# Reading a Minibinder Interface on a Bacterial NADH-Quinone Oxidoreductase

The surface to be covered is a mixed one. Part of it is greasy, built from a tryptophan, leucines and isoleucines; part is a strand region rich in lysine and arginine; between them runs a stretch of exposed backbone. It belongs to a bacterial NADH-quinone oxidoreductase, an enzyme that passes electrons from NADH to a quinone, and the chain shown may be only one of its domains. The binder is a 63-residue minibinder with two helices joined by a loop.

Every structure and binding effect described here is computed; none has been measured in a laboratory.

Target sequence: MMIIKDAIRERLGNKIIAWEEKSSRRVYFTVAKEDILEAARLLFKELGLRFAIASGADTTEALEILYHFSYDKNGEFYSVRVLLRDKAHPEIDSLARLFPGAEWIEREIWEMLGIKFKGHPNLKRLLLAEDWPEGNYPLRRESS

Starting binder sequence: DEKRELLRILRALAARKIDFAADQAQFIRDDGGDGEFFERDLRILRNLSKRIEIVMKAIKKLQ

Predicted starting complex, target first:
Amino acid sequence: MMIIKDAIRERLGNKIIAWEEKSSRRVYFTVAKEDILEAARLLFKELGLRFAIASGADTTEALEILYHFSYDKNGEFYSVRVLLRDKAHPEIDSLARLFPGAEWIEREIWEMLGIKFKGHPNLKRLLLAEDWPEGNYPLRRESS
Amino acid sequence: DEKRELLRILRALAARKIDFAADQAQFIRDDGGDGEFFERDLRILRNLSKRIEIVMKAIKKLQ
């Protein structure tokens, strides 16, 4: 029987900056943005978790991305947290190369927050009109 | 056509958010409404709600 928590901690080691267990079913852990591709590959490709969704937010500390993965077999959720502290030029590697489910979510996050996804195959607008002002990101605190 | 494909993408984005919002609501109910993790749960749910509204408005414009 595989214990997902143990596999994550064993494989990522000191790349895990923070580890928070909300309950027996929910874990949040933080990695540096440079390690997101490795973390996502482990969860999706090696451990067989399903990518549920990603969420971006503009927090006081940084732009935050949460990548939510589900192990449907036992109902456990693993949320990978990344902080992008440079709000002027926020960027991170695209996960679209690992799984197609990331492609459209990353386009949405880019439109809403201005986070650039490096290596994304088609980073263009989905929600905002073509004449929407460049640099105006609806979910940034500064745009309201 | 482009319009049909865009609607398909937007509906898929909405569906993912709705599915996760249901999971999030269940976690809040099961874990109770206290502590600092509850505040994170509420922020995530409010974020999802706002994003669903944006996607649904985009869908409505295309229909």

In the starting model, binder helix 1 lays I9, L10, A12 and L13 on the target's greasy patch (W104, I105, L126, L127). Farther along, F27, D30 and D31 meet target R25 and R26. Helix 2 adds R40, D41, R51 and others. This is the first template, and each edit is made on the best design so far.

## 1. K17H

Problem: Binder K17, on helix 1, rests on target I53 and forms a salt bridge with target E108. What happens if histidine takes its place?

Solution: Predicted affinity is essentially unchanged, and the template stays as it is. H17 still rests on I53 and swaps the salt bridge for an H-bond to E108, while L10 loses its contact with target L127. Probably one polar link to E108 stands in for the other.

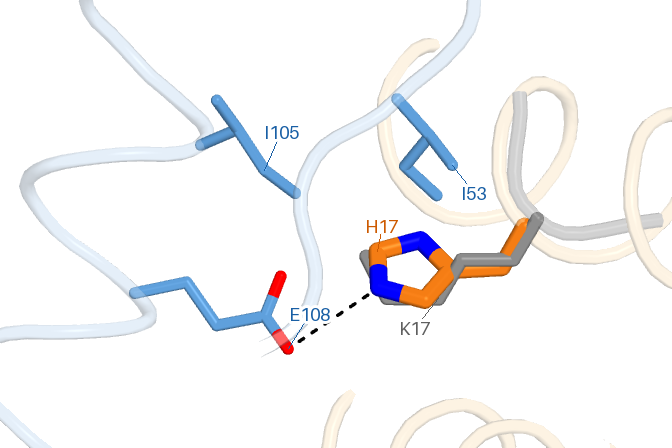
Close-up of K17H with target I53, I105 and E108; the old side chain is gray, the new one orange and the target's residues blue. In every panel, a dashed line is a polar contact in that particular model; some don't hold up in repeat predictions, and the text doesn't count them.

## 2. R40D

Problem: At the start of helix 2, binder R40 pairs with target E20 and lies against target Y28. Target K22 and R81 are also nearby. What does reversing the charge do?

Solution: Predicted affinity increases, so this design becomes the template. D40 forms salt bridges with target K22 and R81, and neighboring D41 gains one with K22. The likely reason is charge: an acid suits this basic corner better than another base does.

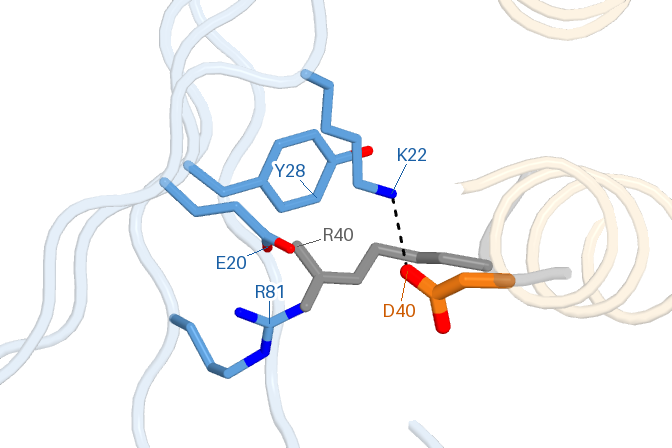
Close-up of R40D with target E20, K22, Y28 and R81.

## 3. L10N + Q24N + D41F + R43K

Problem: L10 covers target L127, Q24 only grazes R26, D41 pairs with K22 and R26, and R43 pairs with E64. Can all four binder residues change at once?

Solution: Predicted affinity decreases sharply, and the template is kept. The model does not place this variant reliably, so its new contacts cannot be read. Losing D41's negative charge beside two basic residues may contribute, but the four edits cannot be separated.

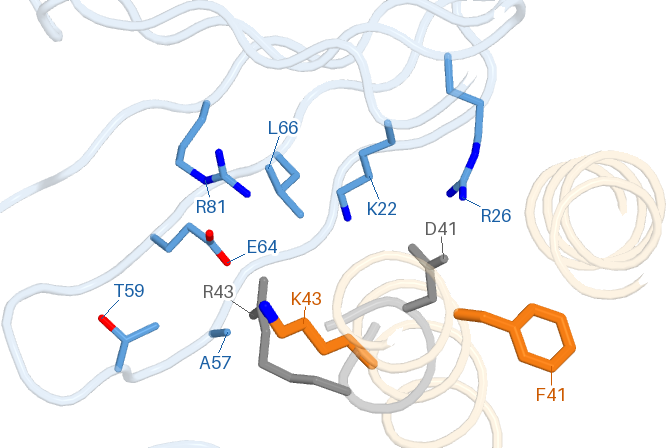
Close-up of R43K and D41F, laid onto the earlier design's pose, with target K22, R26, A57, T59, E64, L66 and R81.

## 4. L48F

Problem: Binder L48, on helix 2, makes only slight contact with target I53 and S55. Would a larger aromatic ring there matter?

Solution: There is no real change in predicted affinity, and the template stands. F48 does reach I53, S55 and H68. Elsewhere, though, L13 loses W104, and R51 trades its H-bonds to A54 and S55 for one to the backbone of G56. Gains and losses may simply cancel.

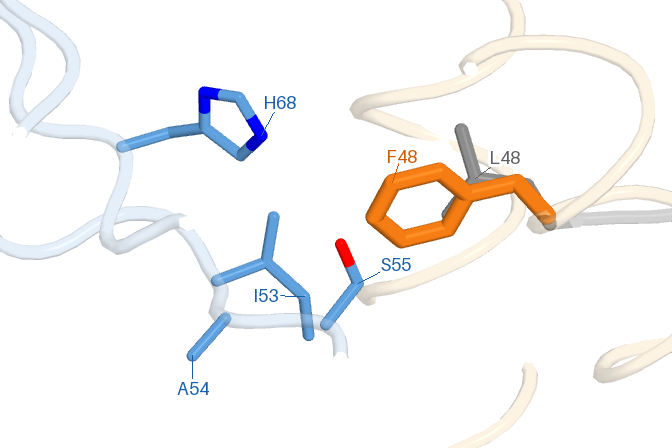
Close-up of L48F with target I53, A54, S55 and H68.

## 5. L10R + F20V + F37W + V55R

Problem: L10 and V55 both cover target L127. F20 sits on I53, H68 and F77, and F37, in the loop, on E20 and K22. What follows from two new arginines, a smaller side chain and a larger ring?

Solution: A large drop in predicted affinity follows, and the template is unchanged. Again the pose is too uncertain to yield contacts. Placing charge where L10 and V55 met a greasy leucine is a plausible cause, though the edits are not tested apart.

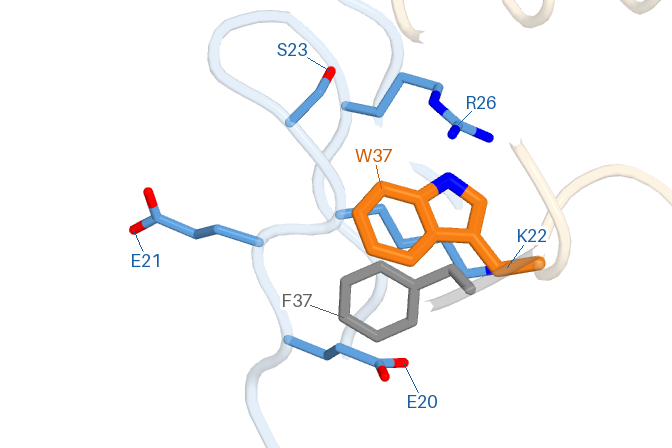
Close-up of F37W, laid onto the earlier design's pose, with target E20, E21, K22, S23 and R26.

## 6. D23L

Problem: Binder D23, on helix 1, touches the target's F77. Leucine is greasier, and so is F77. Is the swap worthwhile?

Solution: Predicted affinity decreases by a wide margin; the template remains. L23 still touches F77, but L10 loses L127, L13 loses I105 and K17 loses I53, while E5 picks up R107 and L126. The local contact doesn't explain the result; the losses along helix 1 may be part of it.

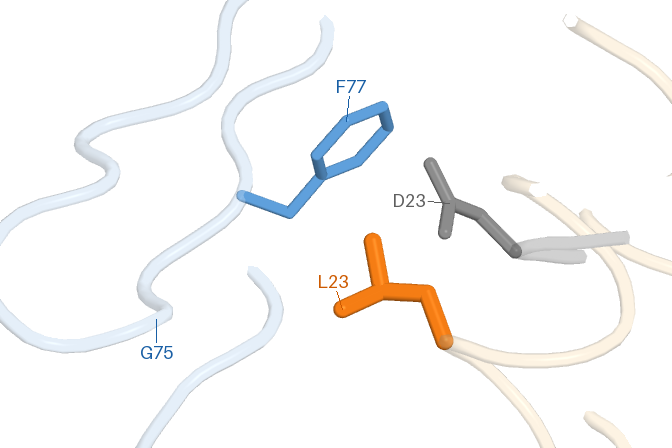
Close-up of D23L with target G75 and F77.

## 7. I9L + R16I + D31Y + R43H

Problem: I9 covers target W104 and L126. R16 H-bonds to the backbone of F51 and A52, D31 pairs with R26, and R43 pairs with E64. How does the binder fare when all four change?

Solution: Much worse: predicted affinity decreases strongly, and the template holds. L9 keeps only W104, I16 rests on I53, Y31 on S23, and H43 just grazes A57. Two salt bridges disappear, which may weaken the charged side of the interface, but no single edit can be blamed.

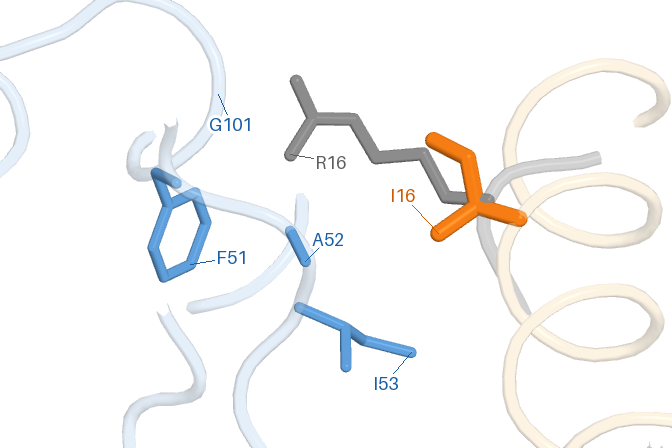
Close-up of R16I with target F51, A52, I53 and G101.

## 8. R16L + K17H + G35H + F37Y

Problem: R16 H-bonds to the target backbone at F51 and A52, K17 contacts I53 and E108, loop residue G35 has no lasting contact, and F37 lies on E20 and K22. K17H has already been tried alone, on the starting design. What does the group do?

Solution: Predicted affinity increases, and all four edits enter the template. L16 makes only light contact with A52 and I53, H17 keeps I53 and H-bonds to E108, and Y37 retains E20 and K22. H35 now H-bonds to the backbone of K22. That new polar contact may help, but the set doesn't isolate it.

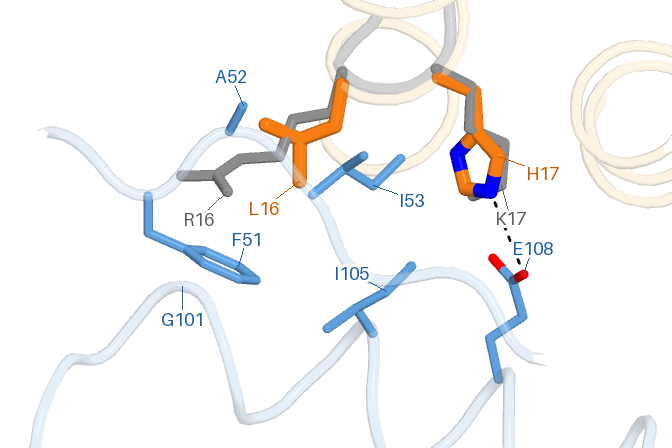
Close-up of K17H and R16L with target F51, A52, I53, G101, I105 and E108.

## 9. H35N + K50E + R51V + M56Q

Problem: H35 H-bonds to the backbone of target K22, and K50 lies on L139. R51 bonds to A54, S55 and E108 and also touches L139, while M56 contacts nothing steadily. How much depends on these four?

Solution: Predicted affinity holds level, and the template is not replaced. N35 only skims K22, E50 stays on L139, V51 touches just E108, and Q56 remains idle. The contacts lost don't explain so small an effect; perhaps some edits offset others.

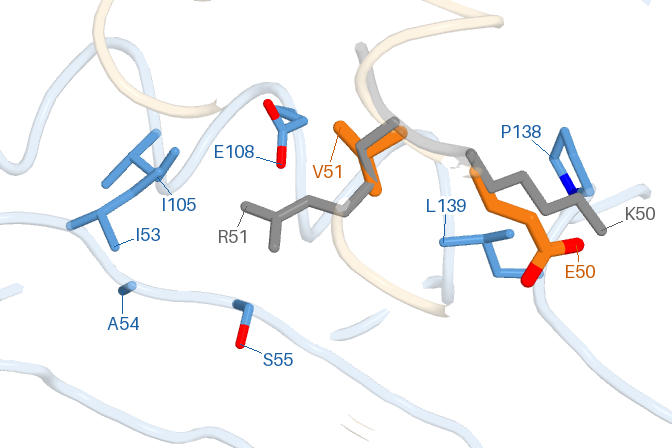
Close-up of R51V and K50E with target I53, A54, S55, I105, E108, P138 and L139.

## 10. H17V

Problem: Binder H17 rests on target I53 and H-bonds to E108. Valine is greasy too, but it has no polar group. Can it serve?

Solution: Predicted affinity decreases heavily, so H17 stays in the template. The whole pose shifts and V17 touches nothing. I9 and L10 lose L126 and L13 loses I105, while E2 and E5 move onto W104 and L6 onto L126. Valine's inability to H-bond with E108 probably matters.

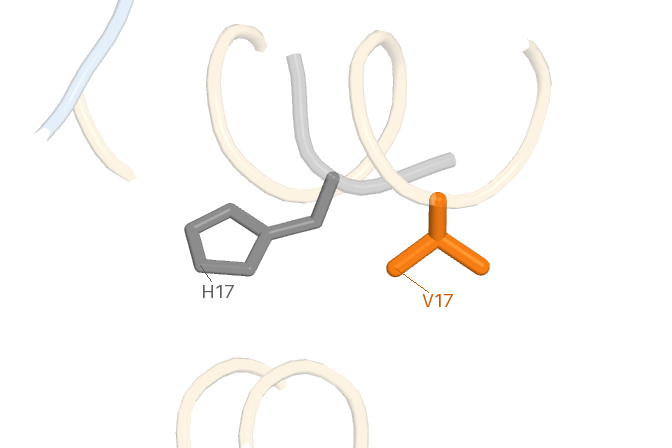
Close-up of H17V, with the old binder laid onto the new pose; no target residue is close enough to be drawn.

## 11. L6N + L10F + F27M + K50Q

Problem: L6 brushes target L126 and L10 covers it. F27 sits among R25, R26 and F77, and K50 lies on L139. What if all four change but stay uncharged or become so?

Solution: The result is a large decrease in predicted affinity, and the template carries on. The edited positions keep their contacts, and F10 even adds L127. The losses lie elsewhere: H35 from the K22 backbone, D40 from R81, D41 from K22. Weaker charge pairing may be involved, but its trigger is unclear.

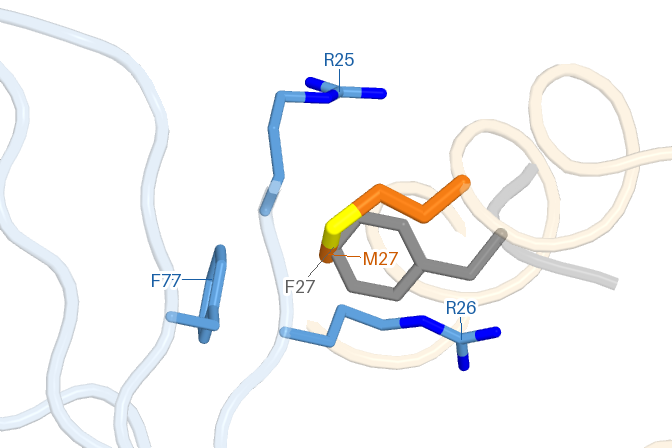
Close-up of F27M with target R25, R26 and F77.

## 12. F27A

Problem: Binder F27 lies against target R25, R26 and F77. How much does its ring contribute?

Solution: With alanine, predicted affinity decreases, and the template keeps F27. A27 touches only R26. D30 also loses its salt bridge with R25, and R51 loses S55's H-bond and L139. Alanine is probably too small to fill the space the ring occupied.

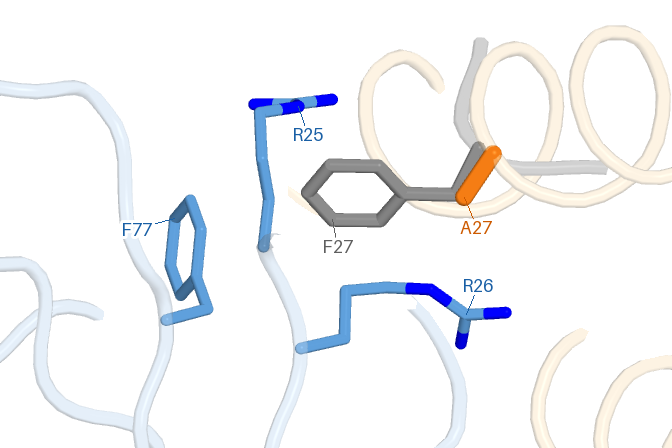
Close-up of F27A with target R25, R26 and F77.

## 13. H17Y + F27D + D40Y + R51Q

Problem: H17 contacts target I53 and E108; F27 contacts R25, R26 and F77; D40 pairs with K22 and R81; R51 reaches A54, S55, E108 and L139. Can other polar groups take over?

Solution: Predicted affinity falls steeply, and the template survives. Y17 keeps both partners, D27 pairs with R26, Y40 H-bonds to E64 and R81, and Q51 retains S55 and E108. Yet D30 and D31 lose their salt bridges. Losing F27's ring may contribute, since F27A alone also does harm.

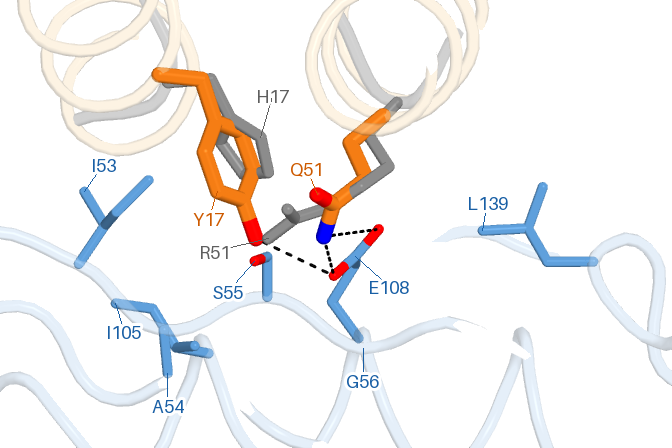
Close-up of R51Q and H17Y with target I53, A54, S55, G56, I105, E108 and L139.

## 14. L13M + Q24T + Y37H + N47H

Problem: L13 covers target W104 and I105, Q24 grazes R26 and Y28, Y37 lies on E20 and K22, and N47 H-bonds to the backbone of G56. Are these close substitutes good enough?

Solution: Predicted affinity decreases greatly; the template is retained. M13 trades I105 for E108 and L126, T24 touches nothing, H37 keeps only K22, and H47 keeps G56 and adds L139. Polar contacts of H35, D40 and D41 with K22 and R81 also go, a possible cause that no one edit owns.

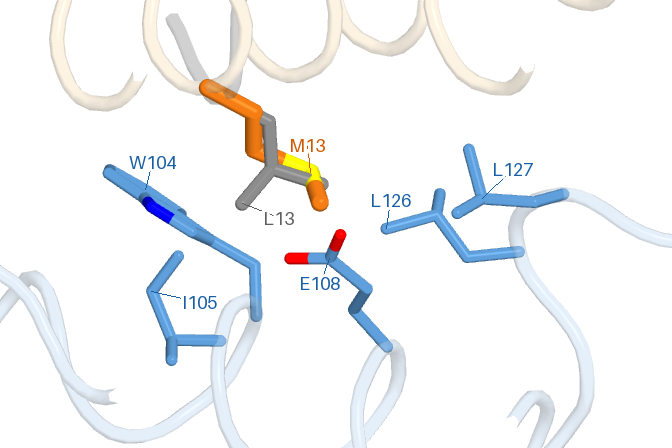
Close-up of L13M with target W104, I105, E108, L126 and L127.

## 15. D41Q

Problem: Binder D41 forms salt bridges with target K22 and R26. Glutamine is similar in shape but neutral. Is shape enough?

Solution: Predicted affinity decreases markedly, and D41 remains in the template. Q41 manages an H-bond to R26 but loses K22. D31 turns from R26 to R25 and S23, H35 lets go of K22, and D40 loses R81. The missing negative charge is the likely reason.

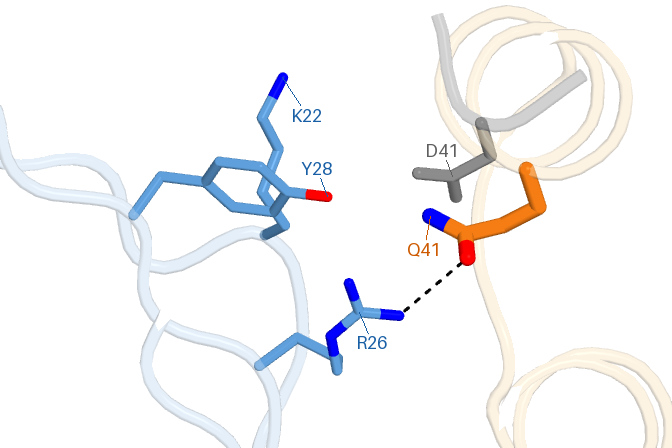
Close-up of D41Q with target K22, R26 and Y28.

## 16. L10W + L16V + K50D + R51L

Problem: L10 covers target L126, L16 lightly touches A52 and I53, K50 lies on L139, and R51 reaches A54, S55, E108 and L139. What does this mixture of greasy and acidic edits do?

Solution: It brings a severe decrease in predicted affinity, and the template stays put. The pose is not dependable, so the contacts offer no explanation. Tryptophan's bulk at position 10 may be hard to fit, but that remains a guess among four edits.

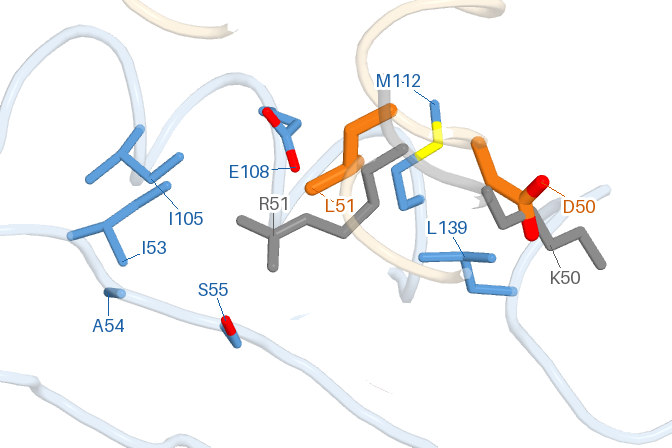
Close-up of R51L and K50D, laid onto the earlier design's pose, with target I53, A54, S55, I105, E108, M112 and L139.

## 17. A12G + Q24Y + F27Q + L48V

Problem: A12 touches target W104, Q24 grazes R26 and Y28, F27 covers R25, R26 and F77, and L48 skims I53 and S55. Does a new tyrosine at 24 repay the other changes?

Solution: Predicted affinity decreases, and the template is kept. Y24 does H-bond to K22, R26 and Y28, but G12 hardly meets W104, Q27 loses R25 and V48 touches nothing. The smaller or less greasy side chains may cost more than Y24 adds.

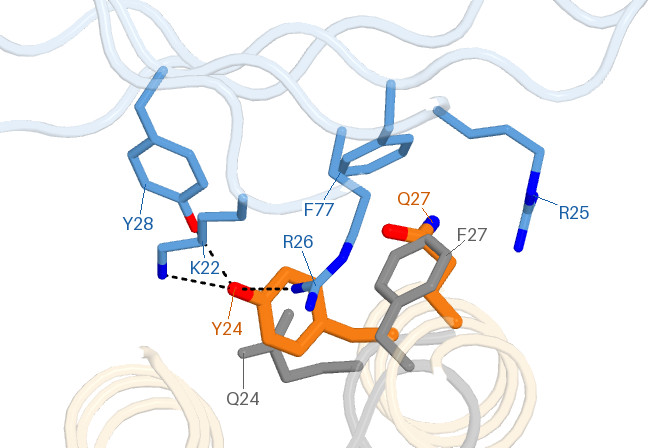
Close-up of F27Q and Q24Y with target K22, R25, R26, Y28 and F77.

## 18. A58E

Problem: Binder A58, near the end of helix 2, touches target L127. Can a longer, acidic side chain sit there?

Solution: Predicted affinity decreases, and A58 stays. E58 still touches L127, but L10 loses L126. Setting a charge against a greasy leucine is the probable drawback.

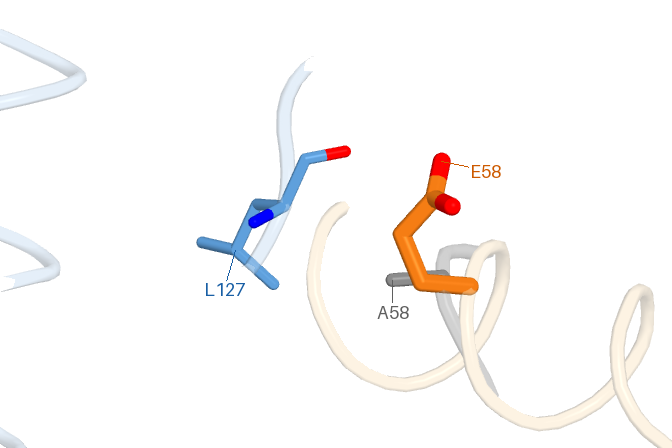
Close-up of A58E with target L127.

## The resulting design

The best design overall is the one from design 8. It carries R40D, then R16L + K17H + G35H + F37Y, and its predicted affinity is higher than the starting design's.

Final binder sequence: DEKRELLRILRALAALHIDFAADQAQFIRDDGGDHEYFEDDLRILRNLSKRIEIVMKAIKKLQ

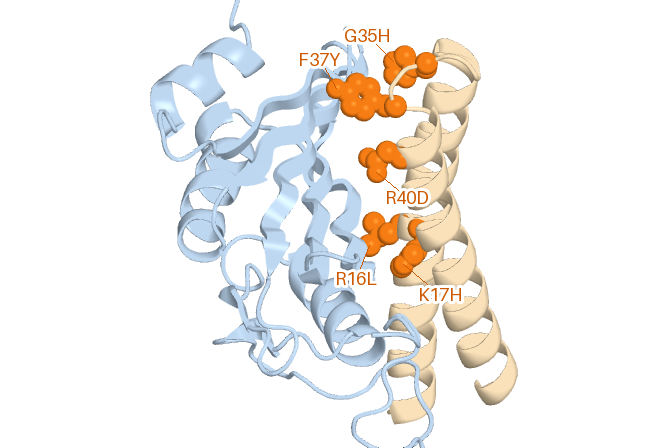
The whole final complex, with the target pale blue, the binder pale orange and the side chains that differ from the start as orange spheres.

## What this target wants from a binder

The predictions favor acids facing target K22, R25, R26 and R81. D41 is the clearest case, since neutral glutamine costs a great deal, and R40D shows that adding an acid can help. D30 and D31 fit the pattern but are never tested alone.

Position 27 favors a large aromatic. Alanine is worse by itself, and methionine, aspartate and glutamine all appear in weaker combinations. Position 17 favors a polar side chain that reaches E108 while resting on I53: lysine and histidine are about equal, and valine is to be avoided.

Toward W104, I105, L126 and L127, greasy I9, L10 and L13 look worth keeping, although they change only in groups. Small A58 is preferred to glutamate. D23 is best left alone, for reasons the contacts don't make clear.

Other positions seem more forgiving. L48F changes little, and K50E and R51V are tolerated in one combination, though other changes at 48, 50 and 51 occur in weaker groups. The benefit of L16, H35 and Y37 is known only as a set that includes H17.